Interviewer: The target is the bacterial molecular chaperone DnaK: MPEASILATCHQRLQDELVQTHNAIAQAEASCGVVELDQSSVGRVSRIDAMQQQALGKATQARLIQRLRKLTAAINRLEANTYGECCDCGADIEAPRLNADPATPFCAECAAERER

The starting nanobody, numbered sequentially, is: EVQLVESGGGLVQPGGSLRLSCAASGYTISDSVVGWYRQAPGKGREFVAAITNFGGAGYADSVKGRFTISRDNSKNTVYLQMNSLRAEDTAVYYCAAIDLRSRIKAYWGQGTQVTVSS

In silico complex, binder last:
């Protein structure tokens, strides 16, 4: 089991990121509608730039939902008292990996195997 | 058709309490992260609270200790218990559900008005 101080820090970081991620997804969904060009502004965004920004917004949305899924799973592991155990092999996940990404589900060895 | 319907808003005095409900139909909310948002007149929509599919919750700093988000999946409903209400809590409150299983889509309710005034 990871140290209690690491668990408390990871729990708070996960909750904070959950909030930020949910907000980003929900607010971006409201803004992914019709793109309006402001004709009164100096330095107006062109229609090509507006279409590119909309495409980047959709790609960002998909990435955020994948992140939300990962964050939710990590929080659920905290509440089930299984957080910090590799989801593949059951070994303790290394403290540096949890510090880098508190939502990581795998130890270094299992993560490397999944990348091959 | 998917619908989220908020209810429980109303007029309340400062220090009072209200409980908001977000009921889903045409959609099983149990696999969603559900959030509450609020929009005061002339302002943007701001985050209030969110709850995971298993009950983990997060709150905006302005409501911590006063508001509690909860869910009852058997009723397909998420709640926001609001205590110690203040004038600055006056807003239209919306729920938003993000389905964890598939898509880049949030579902929004139409809102319920909360007014805190003496």
């Amino acid at each position: 089991m990871p140290e209690a101080s690491i668990l408390a820090t990871c729990h708070q970081r996960l909750q904070d990121e959950l909030v930020q991620t949910h907000n980003a997804i929900a607010q971006a969904e409201a803004s992914c509608g019709v793109v309006e060009l402001d004709q009164s502004s100096v330095g107006r965004v062109s229609r090509i730039d507006a279409m590119q920004q909309q495409a980047l917004g959709k790609a960002t949305q998909a990435r955020l939902i994948q992140r939300l899924r990962k964050l939710t799973a990590a929080i659920n592991r905290l509440e089930a008292n299984t957080y910090g155990e590799c989801c593949d092999c059951g070994a303790d996940i290394e403290a540096p990996r949890l510090n880098a990404d508190p939502a990581t589900p795998f130890c270094a060895e299992c993560a490397a195997e999944r990348e091959r | 058709e998917v619908q989220l319907v908020e209810s429980g808003g109303g007029l309340v005095q400062p220090g009072g309490s209200l409980r908001l409900s977000c009921a889903a139909s045409g959609y099983t909310i149990s696999d969603s992260v559900v959030g509450w948002y609020r929009q005061a007149p002339g302002k943007g929509r701001e985050f209030v609270a969110a709850i995971t599919n298993f009950g983990g919750a997060g709150y905006a700093d302005s409501v911590k200790g006063r508001f509690t988000i909860s869910r009852d999946n058997s009723k397909n409903t998420v709640y926001l218990q609001m205590n110690s209400l203040r004038a600055e809590d006056t807003a239209v409150y919306y729920c938003a559900a993000i389905d964890l299983r598939s898509r880049i889509k949030a579902y929004w309710g139409q809102g319920t008005q909360v007014t805190v005034s003496s």

Designer: All structures and binding effects here are model predictions, not experimental findings.

Interviewer: Binder A57, in CDR2, hydrogen-bonds through its backbone to target Q15, and binder I104, in CDR3, grazes target E29, K58, Q61 and I65. Are A57T and I104S likely to make the binder stickier?

Designer: No, likely unchanged, so the starting design remains the template. T57 keeps the backbone bond, and S104 still brushes E29 and I65.

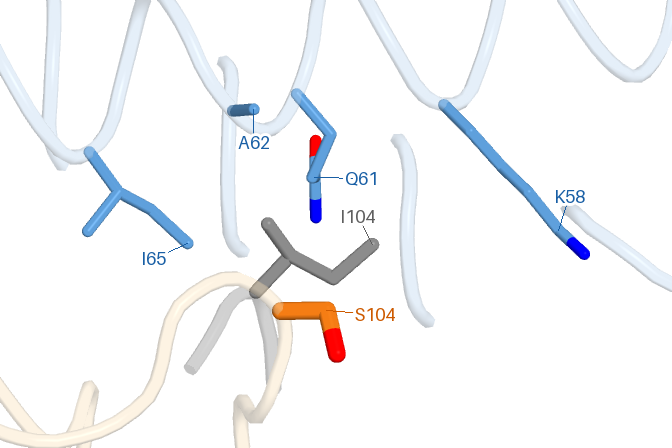
I104S near target K58, Q61, A62 and I65, with the old side chain gray, the new one orange and target residues blue. In every panel, a dashed line is a polar contact in that particular model; the text follows the consensus of the predictions, so the two can differ.

Interviewer: Binder G58 grazes target V19, while binder I98, in CDR3, packs against target H22, I25 and L68. Hypothetically, would G58D with I98L make binding worse or better?

Designer: Far worse, by prediction, with no reliable pose. A charge beside hydrophobic V19 or a reshaped side chain at 98 could be responsible.

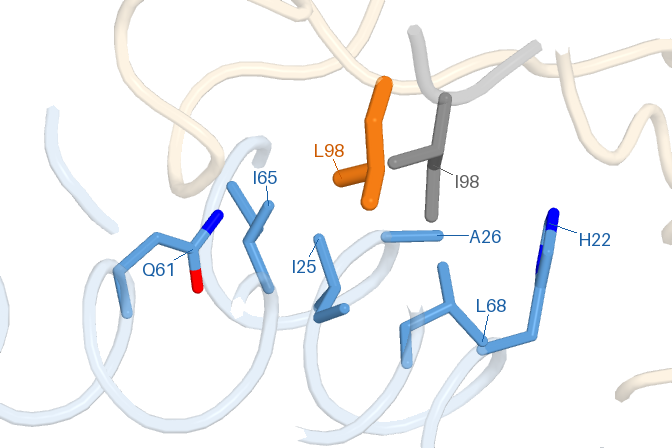
I98L laid onto the template's pose, near target H22, I25 and L68.

Interviewer: If I98E replaced that same isoleucine, and R101Y changed a CDR3 arginine that skims target R69, would binding suffer?

Designer: Yes, predicted binding suffers badly, and no convincing complex forms. Burying glutamate against I25 and L68 is probably costly, though the tyrosine may contribute.

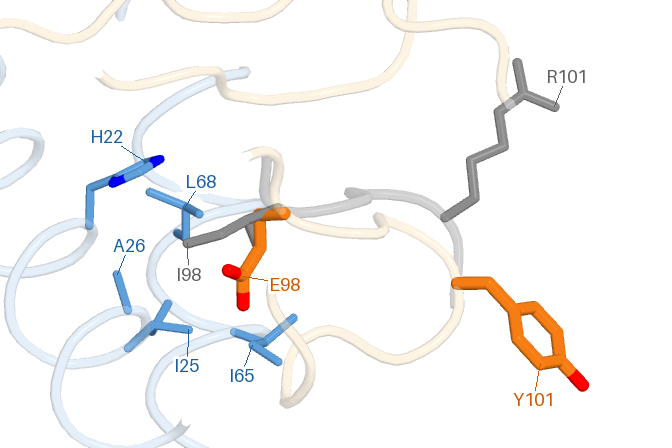
I98E and R101Y laid onto the template's pose, with target H22, I25 and L68.

Interviewer: Binder F54, in CDR2, rests against target N76. Is F54G, paired with I104S at the lightly touching CDR3 position, likely to make it stickier?

Designer: No, likely far less sticky, with no dependable pose. Since I104S was tolerated earlier, suspicion falls on losing the ring and loosening CDR2.

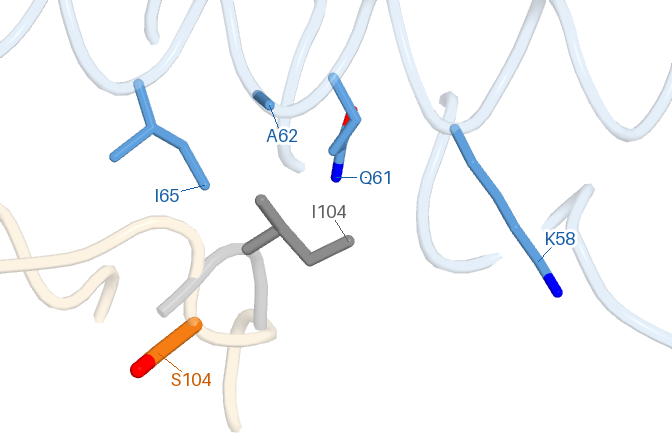
I104S laid onto the template's pose, near target K58, Q61, A62 and I65.

Interviewer: Would histidines at those same positions, F54H and I104H, make binding worse or better?

Designer: Far worse in the prediction, which finds no settled pose. Histidine may be too polar a substitute for phenylalanine, but the two mutations can't be separated.

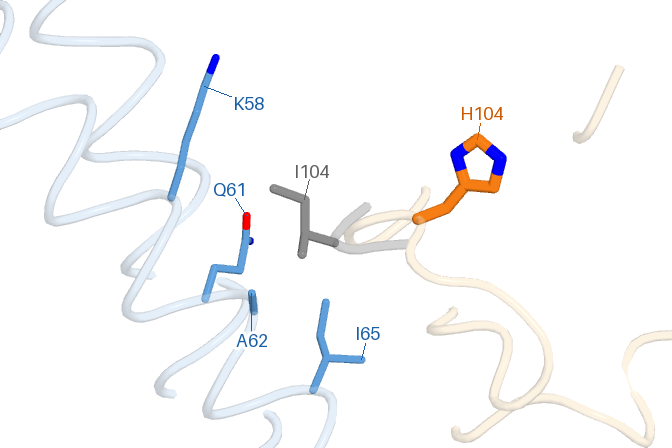
I104H near target K58, Q61, A62 and I65.

Interviewer: If I98S alone replaced the isoleucine lying against target H22, I25 and L68, would binding suffer?

Designer: Yes, it is predicted to. S98 touches and hydrogen-bonds to H22 but misses I25 and L68. The pose shifts, binder V33 leaves L68, and binder Y37 loses part of its hold on H22. A new hydrogen bond apparently can't replace hydrophobic packing.

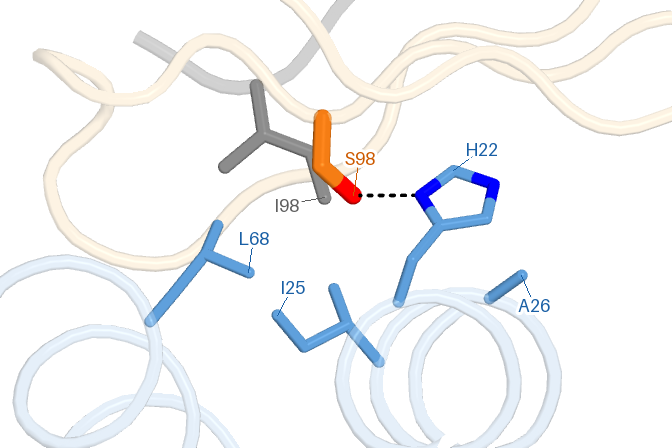
I98S near target H22, I25, A26 and L68.

Interviewer: Binder R101 only skims target R69, and binder I104 brushes I65 and nearby target residues. Are R101G and I104S together likely to make it stickier?

Designer: Yes, likely stickier, and this becomes the template. G101 still grazes R69, while S104 now hydrogen-bonds to it. Removing a positive charge near R69 and freeing the loop may let serine reach it, though neither mutation is isolated.

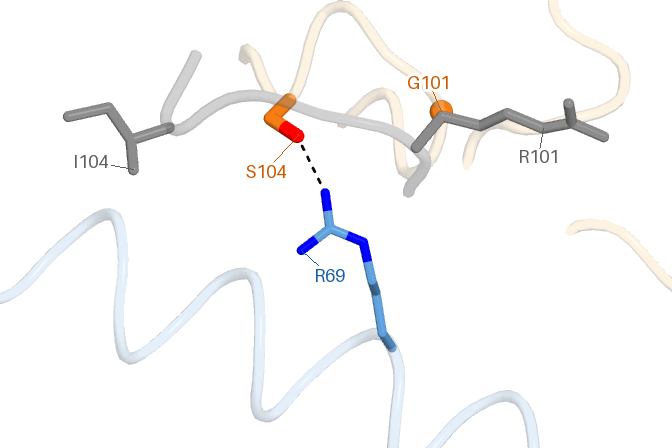
I104S and R101G beside target R69, with the old binder laid onto the new pose.

Interviewer: Binder F54 still meets target N76, and binder I98 meets H22, I25 and L68. Would F54Q with I98L be worse or better?

Designer: Far worse, the prediction says, with no trustworthy pose. Glutamine gives up the aromatic surface and leucine branches differently, so either could spoil the fit.

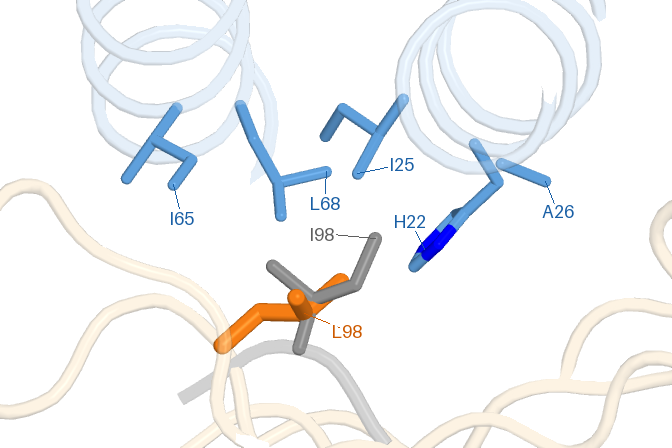
I98L near target H22, I25, I65 and L68.

Interviewer: Binder G35, in CDR1, just reaches target H22. If G35T were made along with F54W, beside target N76, would binding suffer?

Designer: Yes, severely in the model, which can't place the binder with confidence. Both add bulk, and threonine may crowd H22.

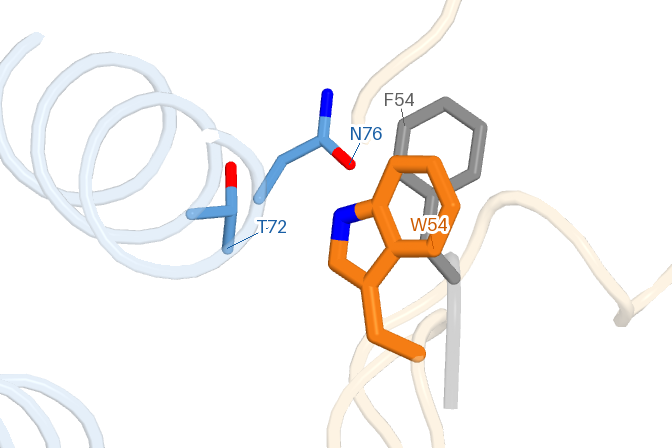
F54W near target T72 and N76.

Interviewer: Binder N53 grazes target T72. Binder L100, in CDR3, packs against target L68, R69 and T72, with a backbone hydrogen bond to R69. Are N53S and L100F likely to make it stickier?

Designer: No, likely less sticky. S53 has no lasting contact. F100 lies against I65, L68 and R69 but loses T72 and the backbone bond, so the ring may displace the loop.

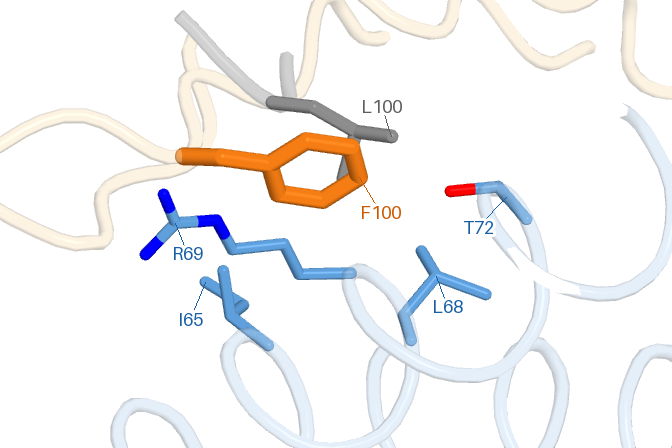
L100F near target I65, L68, R69 and T72.

Interviewer: Would I98E by itself, facing target H22, I25 and L68, be worse or better?

Designer: Far worse by prediction, without a credible pose. Here the mutation is isolated, and the likely cause is a charge pushed into a largely hydrophobic patch.

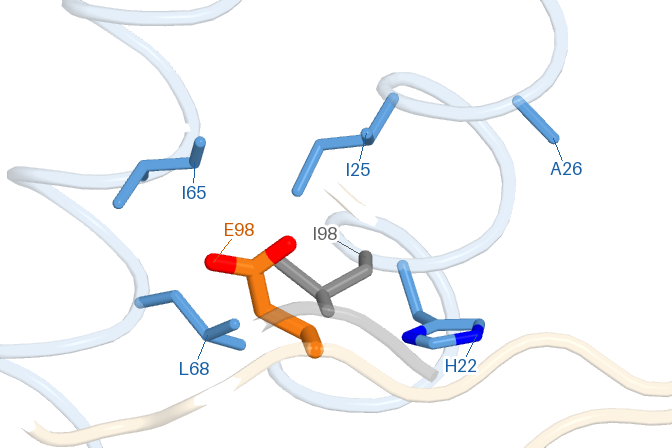
I98E near target H22, I25, I65 and L68.

Interviewer: If G101E replaced the glycine that grazes target R69, would binding suffer?

Designer: Yes, predicted binding drops. Glutamate might seem a natural partner for R69, but it makes no consistent target contact. Glycine's flexibility may matter more than charge pairing.

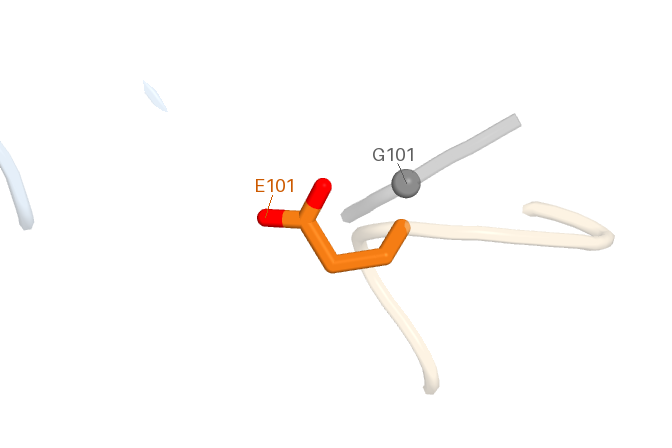
G101E, with no target residue close enough to draw.

Interviewer: Binder G56 brushes target E79, and binder S104 hydrogen-bonds to target R69. Are G56A and S104Y likely to make it stickier?

Designer: No, likely about the same, so the template stays. A56 lightly touches I75 and E79, and Y104 trades the hydrogen bond for packing against I65, perhaps an even exchange.

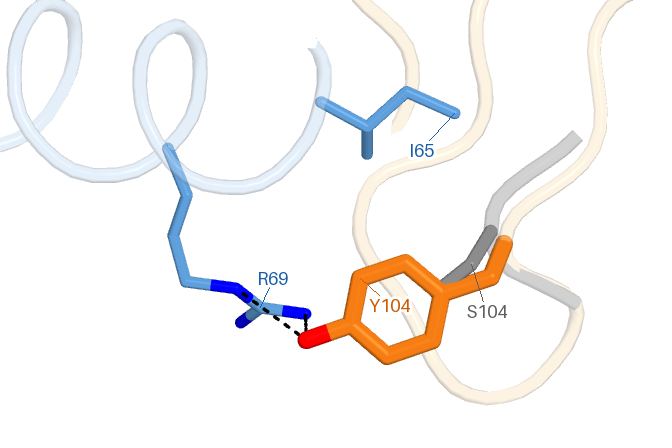
S104Y near target I65 and R69.

Interviewer: Binder T52, in CDR2, sits against target L18 and T72. Would T52H be worse or better alongside S104W, which replaces the serine bonded to R69?

Designer: Predicted binding is far worse, and the pose is uncertain. Position 104 accepted tyrosine, so crowding at 52 seems plausible, though tryptophan could also be too large.

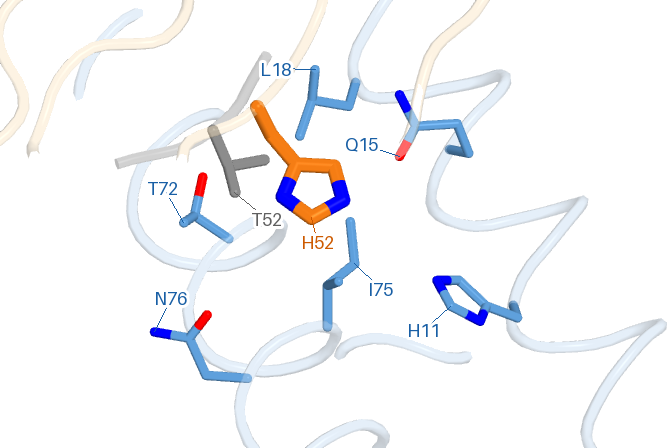
T52H near target Q15, L18, T72 and N76.

Interviewer: If G35D were made next to target H22, with L100I at the leucine touching L68, R69 and T72, would binding suffer?

Designer: Yes, heavily in the prediction, with no firm pose. Aspartate adds charge and bulk near H22, and isoleucine branches closer to the backbone. Either could be disruptive.

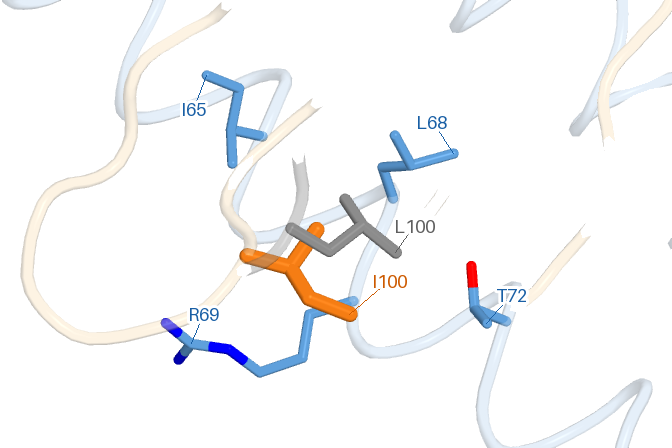
L100I near target I65, L68, R69 and T72.

Interviewer: Is G101V, again at the glycine skimming target R69, likely to make it stickier?

Designer: No, likely far less sticky, with no reliable pose. So slight a contact doesn't explain that. Valine's branching may restrict the loop more than arginine or glutamate does.

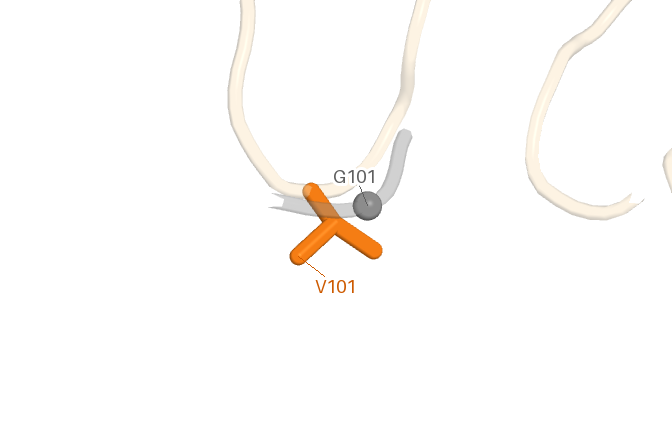
G101V, with no target residue near enough to show.

Interviewer: Binder A57 has its backbone bond to target Q15, and binder A106, in CDR3, touches target E29. Would A57T with A106L be worse or better?

Designer: Better, by prediction, giving a new template. L106 spreads across I25, A26 and E29, while T57 loses its bond and only grazes V19. The pose shifts: binder V33 gains target L18, binder A50 gains V19, and binder T52 bonds to Q15, while T52 and L100 leave T72. Leucine's added hydrophobic contact is the likelier cause, although it isn't isolated.

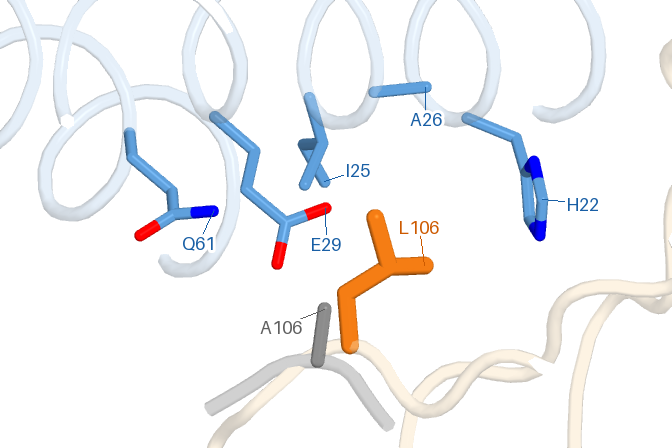
A106L near target H22, I25, A26 and E29.

Interviewer: Binder R103, in CDR3, has no lasting target contact. If R103P were made, would binding suffer?

Designer: No, predicted binding actually improves, and the mutation is kept. P103 packs against target I65 and R69, and its backbone hydrogen-bonds to R69. Binder L100 gains target L18 and binder L106 gains H22, while packing is lost between V33 and L18, T52 and Q15, and F54 and T72. Proline probably steadies the loop while removing another positive charge near R69.

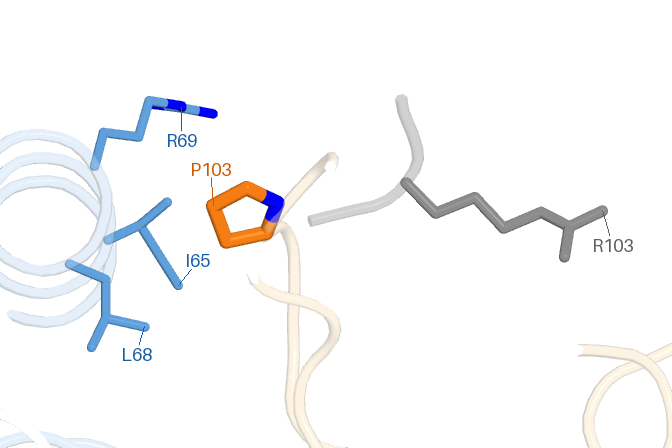
R103P near target I65, L68 and R69, with the old binder laid onto the new pose.

Interviewer: Which design comes out best?

Designer: That one, carrying A57T, R101G, R103P, I104S and A106L. It has a confident modelled interface and is predicted to bind far better than the start. Its sequence is: EVQLVESGGGLVQPGGSLRLSCAASGYTISDSVVGWYRQAPGKGREFVAAITNFGGTGYADSVKGRFTISRDNSKNTVYLQMNSLRAEDTAVYYCAAIDLGSPSKLYWGQGTQVTVSS

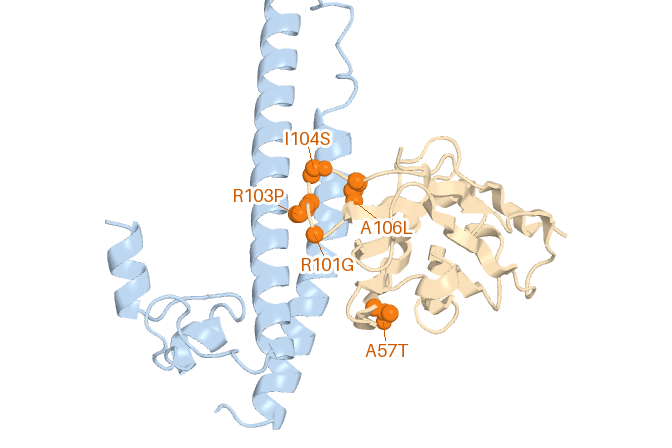
The whole final complex, with the target pale blue, the binder pale orange and the changed side chains as orange spheres.

Interviewer: So what does this target want from a binder?

Designer: The predictions favor hydrophobic coverage of its helices, with hydrogen bonds centered on target H22. Binder Y37 and the backbones of V33, G35 and A96 all bond to that histidine. Binder F47 and A50 cover target V19, binder W108 meets A26 and E29, and in CDR2, T52 bonds to target Q15 while F54 lies against L18 and I75.

In CDR3, they favor isoleucine at 98 and leucine at 100 against target L68, flexible glycine at 101, proline at 103 against I65 and R69, and leucine at 106 over I25 and A26. Position 104 is more forgiving, accepting serine or tyrosine.

They argue against serine or glutamate at 98, and glutamate or valine at 101. Replacing F54 or L100, or enlarging G35 or T52, also looks risky, though those mutations only ever appear in pairs.